User: What surface does this minibinder cover on its target, a homing endonuclease LAGLIDADG domain-containing protein from Candidatus Wolfebacteria?

Target: MGSHCGKKRKPLTKTQALKIHAKGRASTRYHFVLTREDIRTLVRMIQDGKGRFIEKQSNRVTRWSVEYCDITWNLVYDKIRHTLITCLPLKKE

Starting binder: SAADEIIIALYLGADFLEDLGSKKALELYFKGLEPIIGKEKAEKFAKEYLEKTSSLPNKKPKGLSDEEAVAEMVRRTKEAAKEALQ

Predicted starting complex, target first:
Amino acid sequence: MGSHCGKKRKPLTKTQALKIHAKGRASTRYHFVLTREDIRTLVRMIQDGKGRFIEKQSNRVTRWSVEYCDITWNLVYDKIRHTLITCLPLKKE
Amino acid sequence: SAADEIIIALYLGADFLEDLGSKKALELYFKGLEPIIGKEKAEKFAKEYLEKTSSLPNKKPKGLSDEEAVAEMVRRTKEAAKEALQ
Repeated sequence: MGSHCGKKRKPLTKTQALKIHAKGRASTRYHFVLTREDIRTLVRMIQDGKGRFIEKQSNRVTRWSVEYCDITWNLVYDKIRHTLITCLPLKKE
Repeated sequence: SAADEIIIALYLGADFLEDLGSKKALELYFKGLEPIIGKEKAEKFAKEYLEKTSSLPNKKPKGLSDEEAVAEMVRRTKEAAKEALQ
């Protein structure tokens, strides 16, 4: 009789891991606590063309500038996963 | 595609090393990428990434030497490339 119950956390999906990474970069680079809803909003702004397109790294991976919460976000977006890959440092000029 | 997963892994690795605050570590990482993605692509990505990074060092403590951290990020990039081709 096996009544032993182990607590095993399910491995993160790649999309979940990317979101965690992007939130970390928002914290270290922008000093901003990026929530799940903030990410959804930023992604929607990119998808709706409300961001400024900067360049494409490929047909799938693109870079955007988005004005959100009085911050100019420098974002890398994955078109297939529909999520942010990262927040790049602000360019100081 | 497999190329896109490699690009994503490049950002993840470069971001980790940039947060260590060592531009030398980033440059070593990009050099270590050459066997994986080719010299031309590694140099192009490095140029584009470094133009965006702050020159200010990150104050966070380090548990690894720069060389050890670079080796780990190169390993993770290689693993991502391998998985993407499966």

Reply: It covers a helical face of the target carrying H21, R25 and R29, strands bearing V61, V76 and I85, and loops that include Q57, R60, L88 and P89. The binder meets this surface mostly with its first and third helices. All structures and binding changes here come from computation, not laboratory measurement.

User: What does the binder swap K52->M do?

Reply: The modelled interaction gets stronger, and this variant becomes the working design. K52, in the third helix, lies against the target's R63, putting like charges together. Methionine rests on the target's L88 and P89 instead, so the gain probably reflects less repulsion and a better hydrophobic fit.

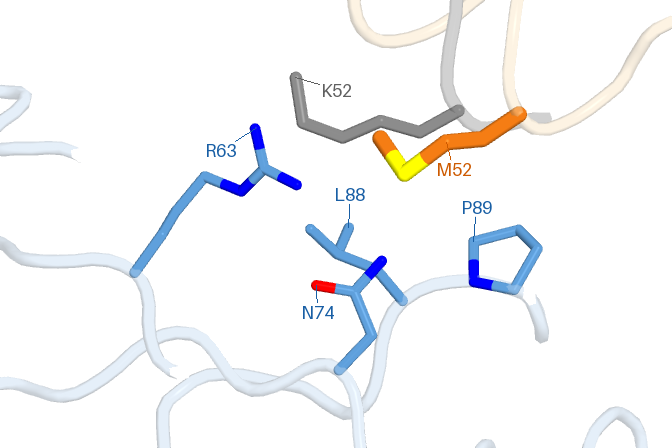
K52->M near the target's R63, L88 and P89, with the old side chain gray, the new one orange and target residues blue. The close-ups each come from a single predicted structure, whose polar contacts are dashed; the text goes by what most predictions agree on, which may be fewer bonds.

User: And L12->W, in the first helix?

Reply: It is predicted to bind worse, so leucine stays. Tryptophan keeps leucine's contacts with the target's L18 and H21 and also reaches A17, but the binder's third helix loses contacts with E55, Q57 and L88. The bulky ring may shift how the binder sits.

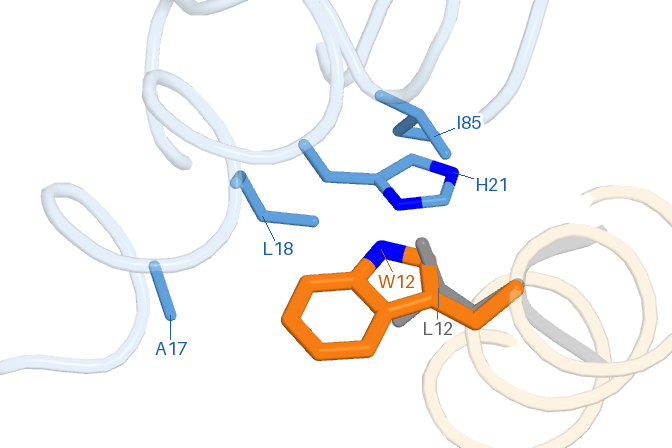
L12->W beside the target's A17, L18, H21 and I85.

User: What about E18->L on the same helix?

Reply: The modelled interface improves, and the swap joins the working design. The binder's E18 gives up a salt bridge with the target's R29, while leucine settles against P89. The binder's D15 and D19 still pair with R29, which may make a nonpolar contact more useful here than another acid.

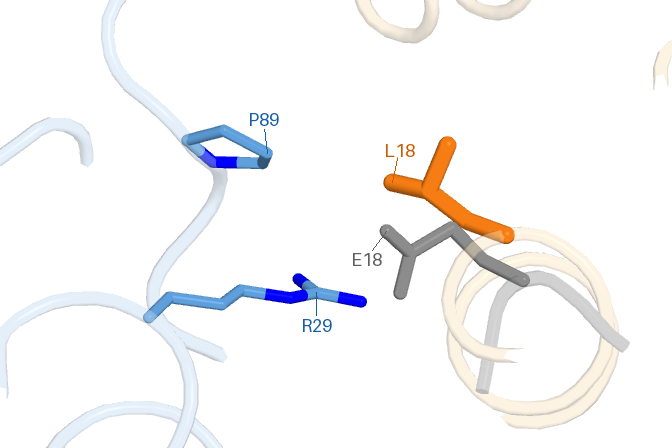
E18->L with the target's R29 and P89.

User: How does F45->V fare?

Reply: Predicted binding is about the same, and the swap is not kept. F45, in the third helix, leans on the target's Q57, which the smaller valine only grazes. The binder's K44 gains contacts around Q57, perhaps compensating.

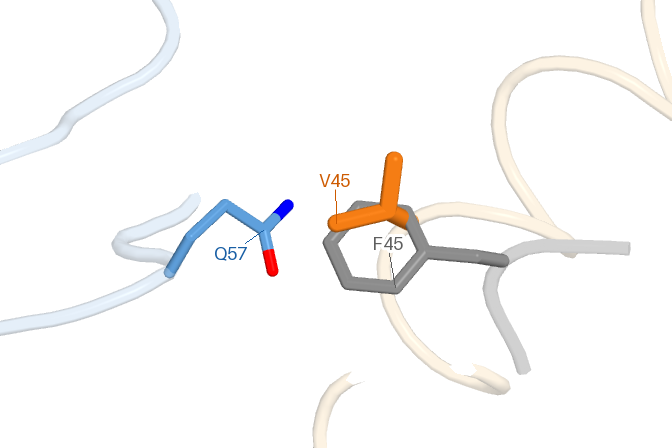
F45->V next to the target's Q57.

User: What happens with L56->D, in a binder loop?

Reply: The modelled interaction gets much weaker, so L56 remains. Leucine lies against the target's P89, whereas the aspartate variant has no reliably predicted placement. A charge may be poorly tolerated beside that nonpolar ring, though the new contacts cannot be read.

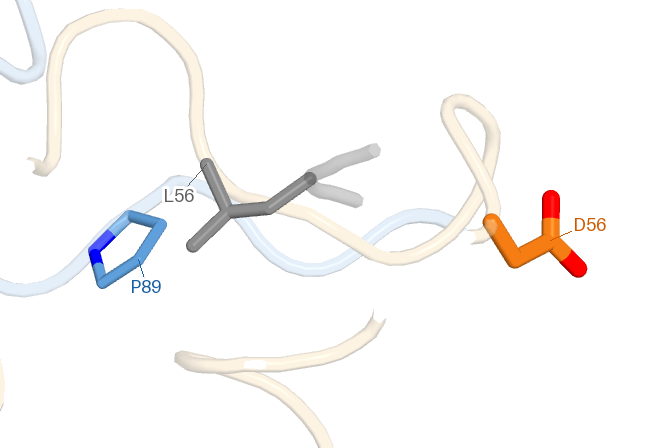
L56->D near the target's P89, with the variant laid onto the earlier design's pose.

User: And E51->Y, in the third helix?

Reply: The modelled interface is essentially unchanged, and the working design keeps E51. Its salt bridge with the target's K91 disappears, and tyrosine finds no lasting partner. That charge pair seems to contribute little.

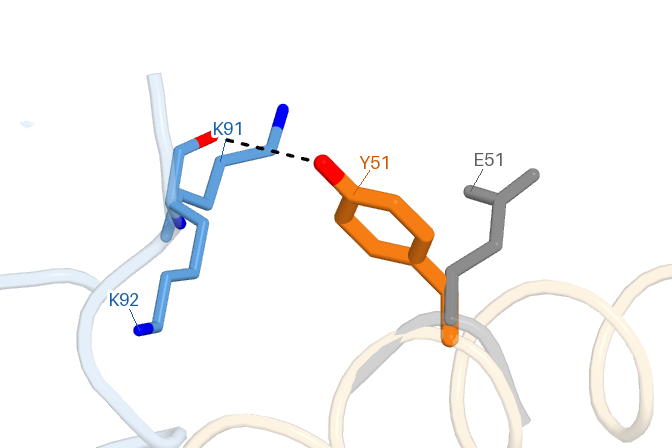
E51->Y with the target's K91 and K92.

User: What does M52->G do?

Reply: It is predicted to impair binding, so methionine stays. With no side chain, glycine only brushes the target's P89 and L90, giving up methionine's fit against L88 and P89. This suggests that the nonpolar side chain matters, beyond removing lysine's charge, although glycine may also loosen the helix.

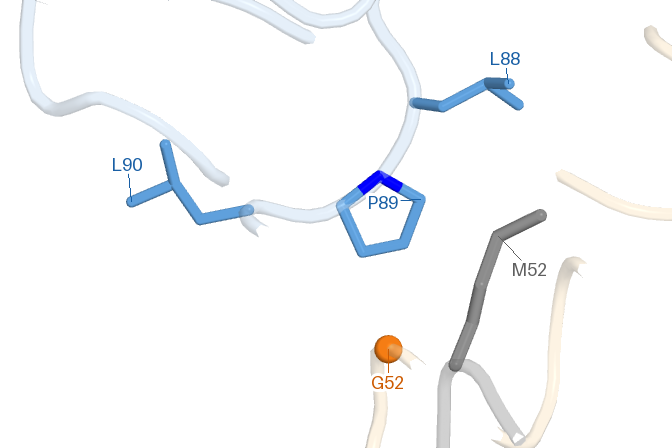
M52->G beside the target's L88, P89 and L90.

User: How about L10->A?

Reply: Predicted binding hardly changes, and the swap is left out. Neither leucine nor alanine at this first-helix position makes a consistent contact with the target, which probably explains the tolerance.

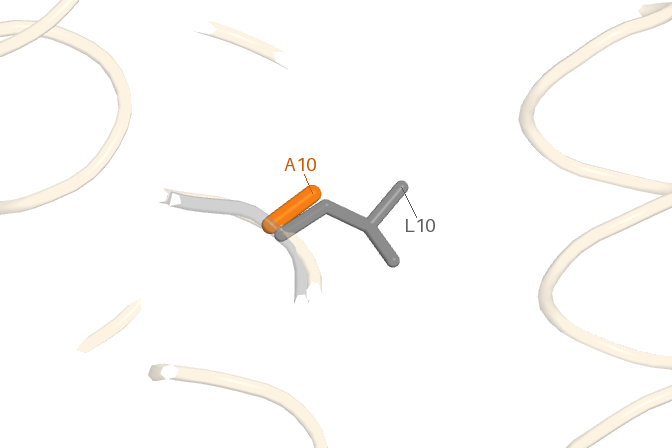
L10->A, with no target residue close enough to be drawn.

User: What comes of D19->Y?

Reply: The modelled interface deteriorates sharply, so aspartate is retained. D19, in the first helix, forms salt bridges with the target's R25 and R29. Tyrosine holds on to neither, and the binder's D15 loses some contact with R29 too. These arginines appear to need a negative partner here.

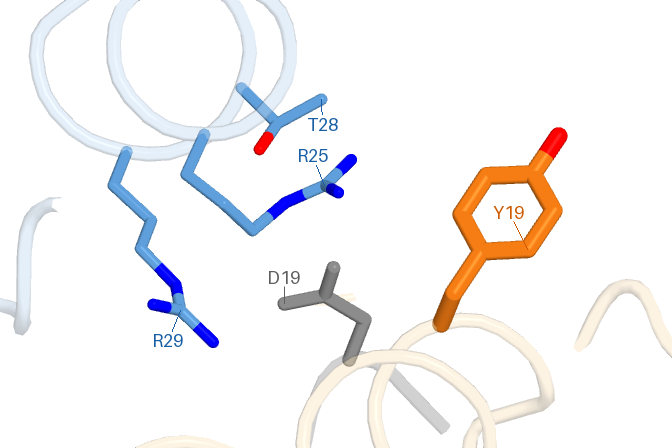
D19->Y facing the target's R25, T28 and R29.

User: And E5->Q together with D19->Q?

Reply: This variant is predicted to bind far worse, and neither swap is kept. The binder's E5, in the first helix, loses its salt bridges with the target's R60 and R81, and glutamine scarcely reaches R60. Q19 still touches R25, but the bridges to R25 and R29 are gone. Lost charge pairing is the likely cause, though the cost cannot be divided between the swaps.

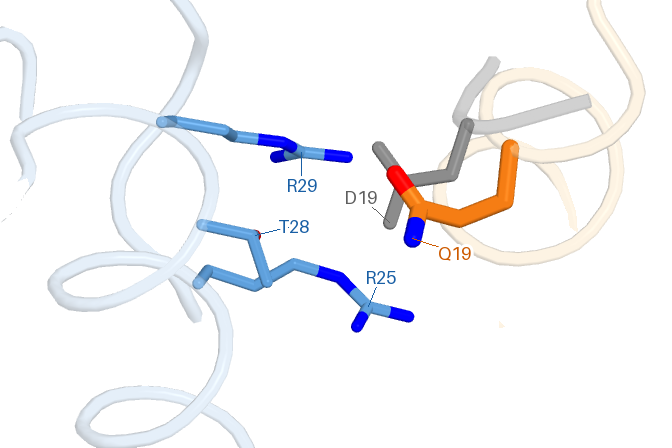
D19->Q with the target's R25, T28 and R29.

User: What about K44->L with E48->Y, both in the third helix?

Reply: Together they are predicted to impair binding, and both are dropped. Leucine loses K44's salt bridge with the target's E55. Y48 removes an acid from beside E55, hydrogen-bonds to R63 and touches L88. Those changes at position 48 look favorable, so the contacts do not clearly explain the result, and neither swap can be singled out.

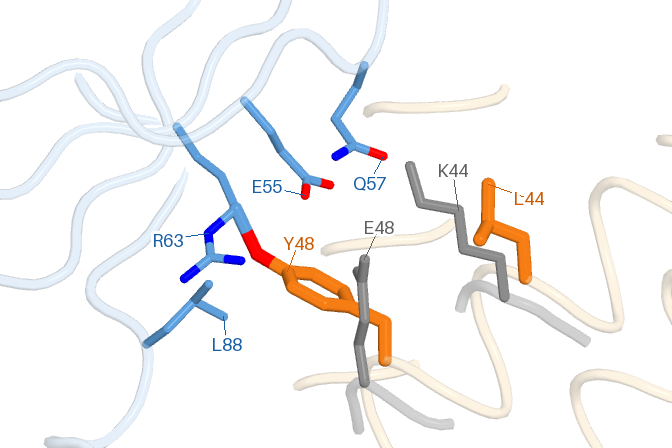
K44->L and E48->Y among the target's E55, Q57, R63 and L88.

User: How does D15->Y turn out?

Reply: Predicted binding is far worse, so D15 stays. From the middle of the first helix, this aspartate hydrogen-bonds to the target's H21 and T86 and forms a salt bridge with R29. The tyrosine variant cannot be placed with confidence. A large neutral ring probably cannot substitute in such a close polar network.

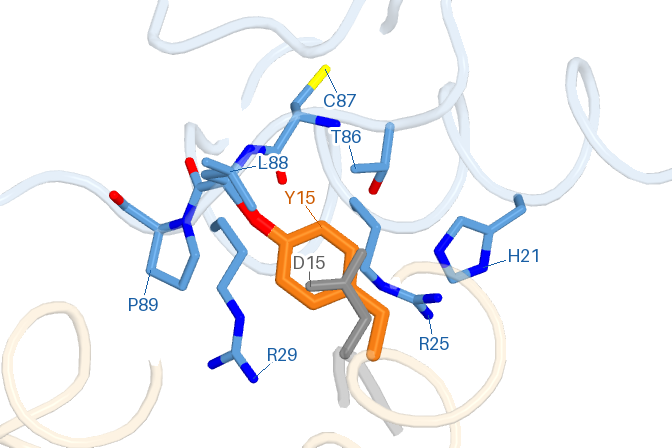
D15->Y with the target's H21, R25, R29 and T86.

User: And Y11->Q, one turn away?

Reply: The modelled interaction gets weaker, and tyrosine is kept. Y11 hydrogen-bonds to the target's Q57 and nestles against V61, V76 and L88. Glutamine preserves the hydrogen bond but not the hydrophobic contacts, suggesting that the ring is the valuable part.

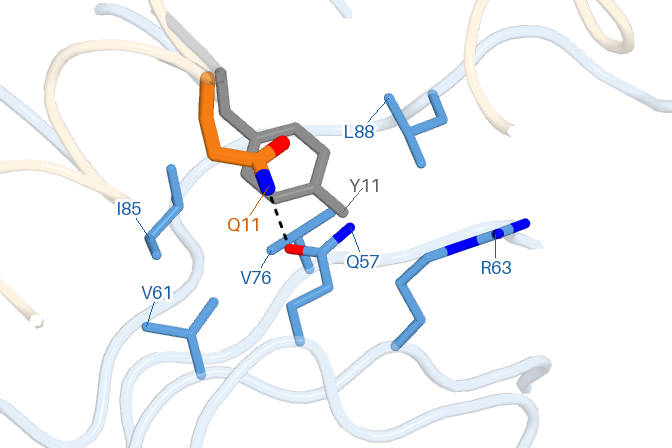
Y11->Q among the target's Q57, V61, V76 and L88.

User: What does I8->V do?

Reply: It is predicted to bind about as well, and the working design is unchanged. I8, in the first helix, touches the target's V61 and I85, while the shorter valine keeps only I85. That remaining nonpolar contact seems sufficient.

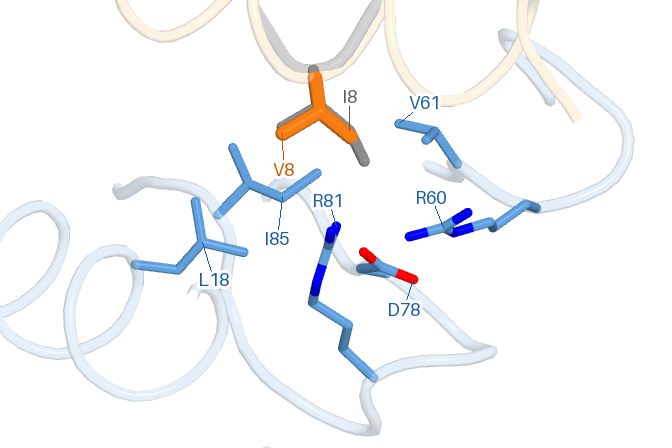
I8->V near the target's V61 and I85.

User: What about K44->Y?

Reply: The modelled interface holds level, and lysine stays. Tyrosine trades the salt bridge with the target's E55 for hydrogen bonds to E55 and Q57. A polar partner may therefore serve here without being charged.

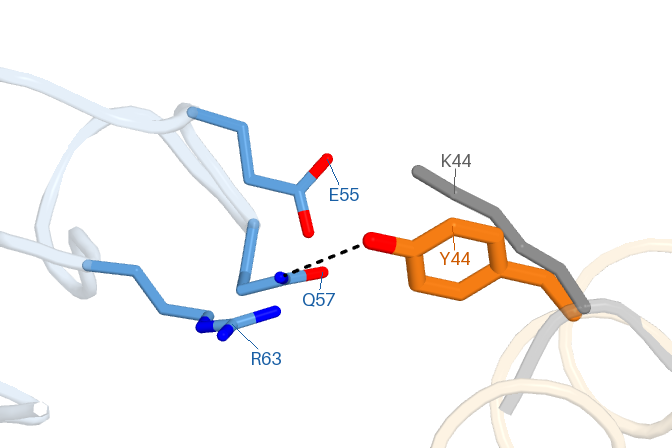
K44->Y with the target's E55, Q57 and R63.

User: And T53->V together with V70->A?

Reply: The pair is predicted to improve binding, and both enter the working design. These positions, in the third and fourth helices respectively, have no persistent target contact before or after. The binder's K41 gains a hydrogen bond to the backbone of the target's Q57, while contacts with R25, R29 and L88 thin out. The contacts leave the gain unexplained, and neither swap alone can be credited.

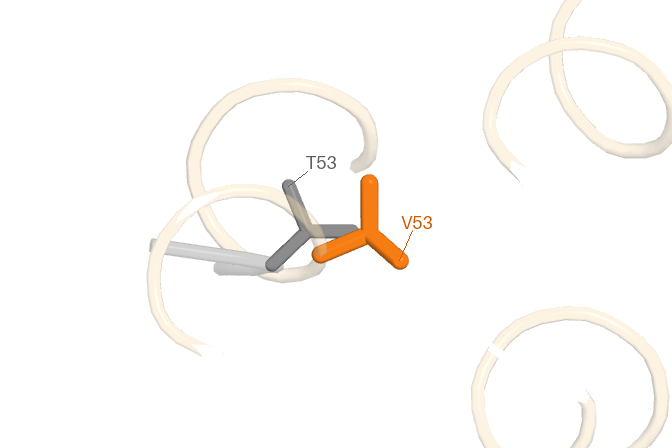
T53->V, with no target residue close enough to be drawn.

User: How does D4->E with D15->N fare?

Reply: The modelled interface deteriorates, so both aspartates remain. Early in the first helix, E4 keeps D4's hydrogen bond to the target's S58 and its contact with R60. N15 still hydrogen-bonds to R29 but loses the salt bridge and the bonds to H21 and T86. That makes position 15 the likelier cause, though the pairing leaves doubt.

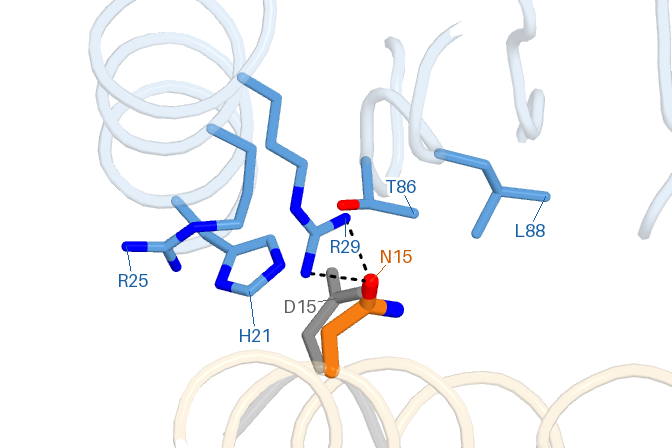
D15->N beside the target's H21, R25, R29 and T86.

User: And Y11->A?

Reply: This variant is predicted to bind worse and is set aside. Alanine loses the hydrogen bond to the target's Q57 and the contacts with V61, V76 and L88, and only skims I85. As with glutamine, the missing ring probably leaves that hydrophobic patch poorly covered.

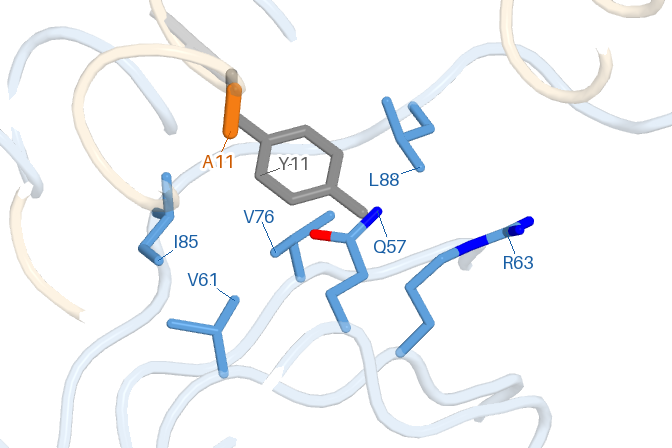
Y11->A with the target's Q57, V61, V76, I85 and L88.

User: Which design comes out best overall?

Reply: The one carrying K52->M, E18->L, T53->V and V70->A. It is predicted to bind far better than the starting design, with a confidently modelled interface.

Final binder: SAADEIIIALYLGADFLLDLGSKKALELYFKGLEPIIGKEKAEKFAKEYLEMVSSLPNKKPKGLSDEEAAAEMVRRTKEAAKEALQ

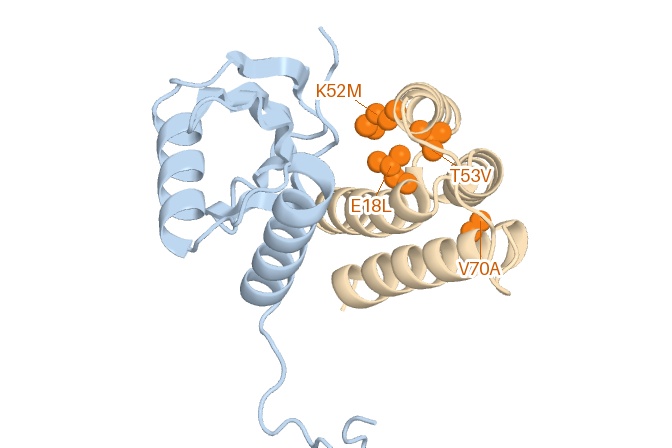
The final complex, with the target pale blue, the binder pale orange and side chains that differ from the start as orange spheres.

User: What does this target want from a binder?

Reply: The predictions favor a first helix that presents acids to the target's arginines: D15 to R29, with hydrogen bonds to H21 and T86, and D19 to R25 and R29. E5 pairs with R60 and R81, though its own contribution is not isolated. They also favor an aromatic ring at binder position 11, over the target's V61, V76 and L88, and nonpolar side chains around P89, supplied by the binder's L18, M52 and L56. V53 and A70 are favored as a pair, for unclear reasons.

Binder positions 8, 10, 44, 45 and 51 each tolerate a substitution. The predictions argue against neutral replacements for D15 or D19, tryptophan at 12, glutamine or alanine at 11, lysine or glycine at 52, and aspartate at 56.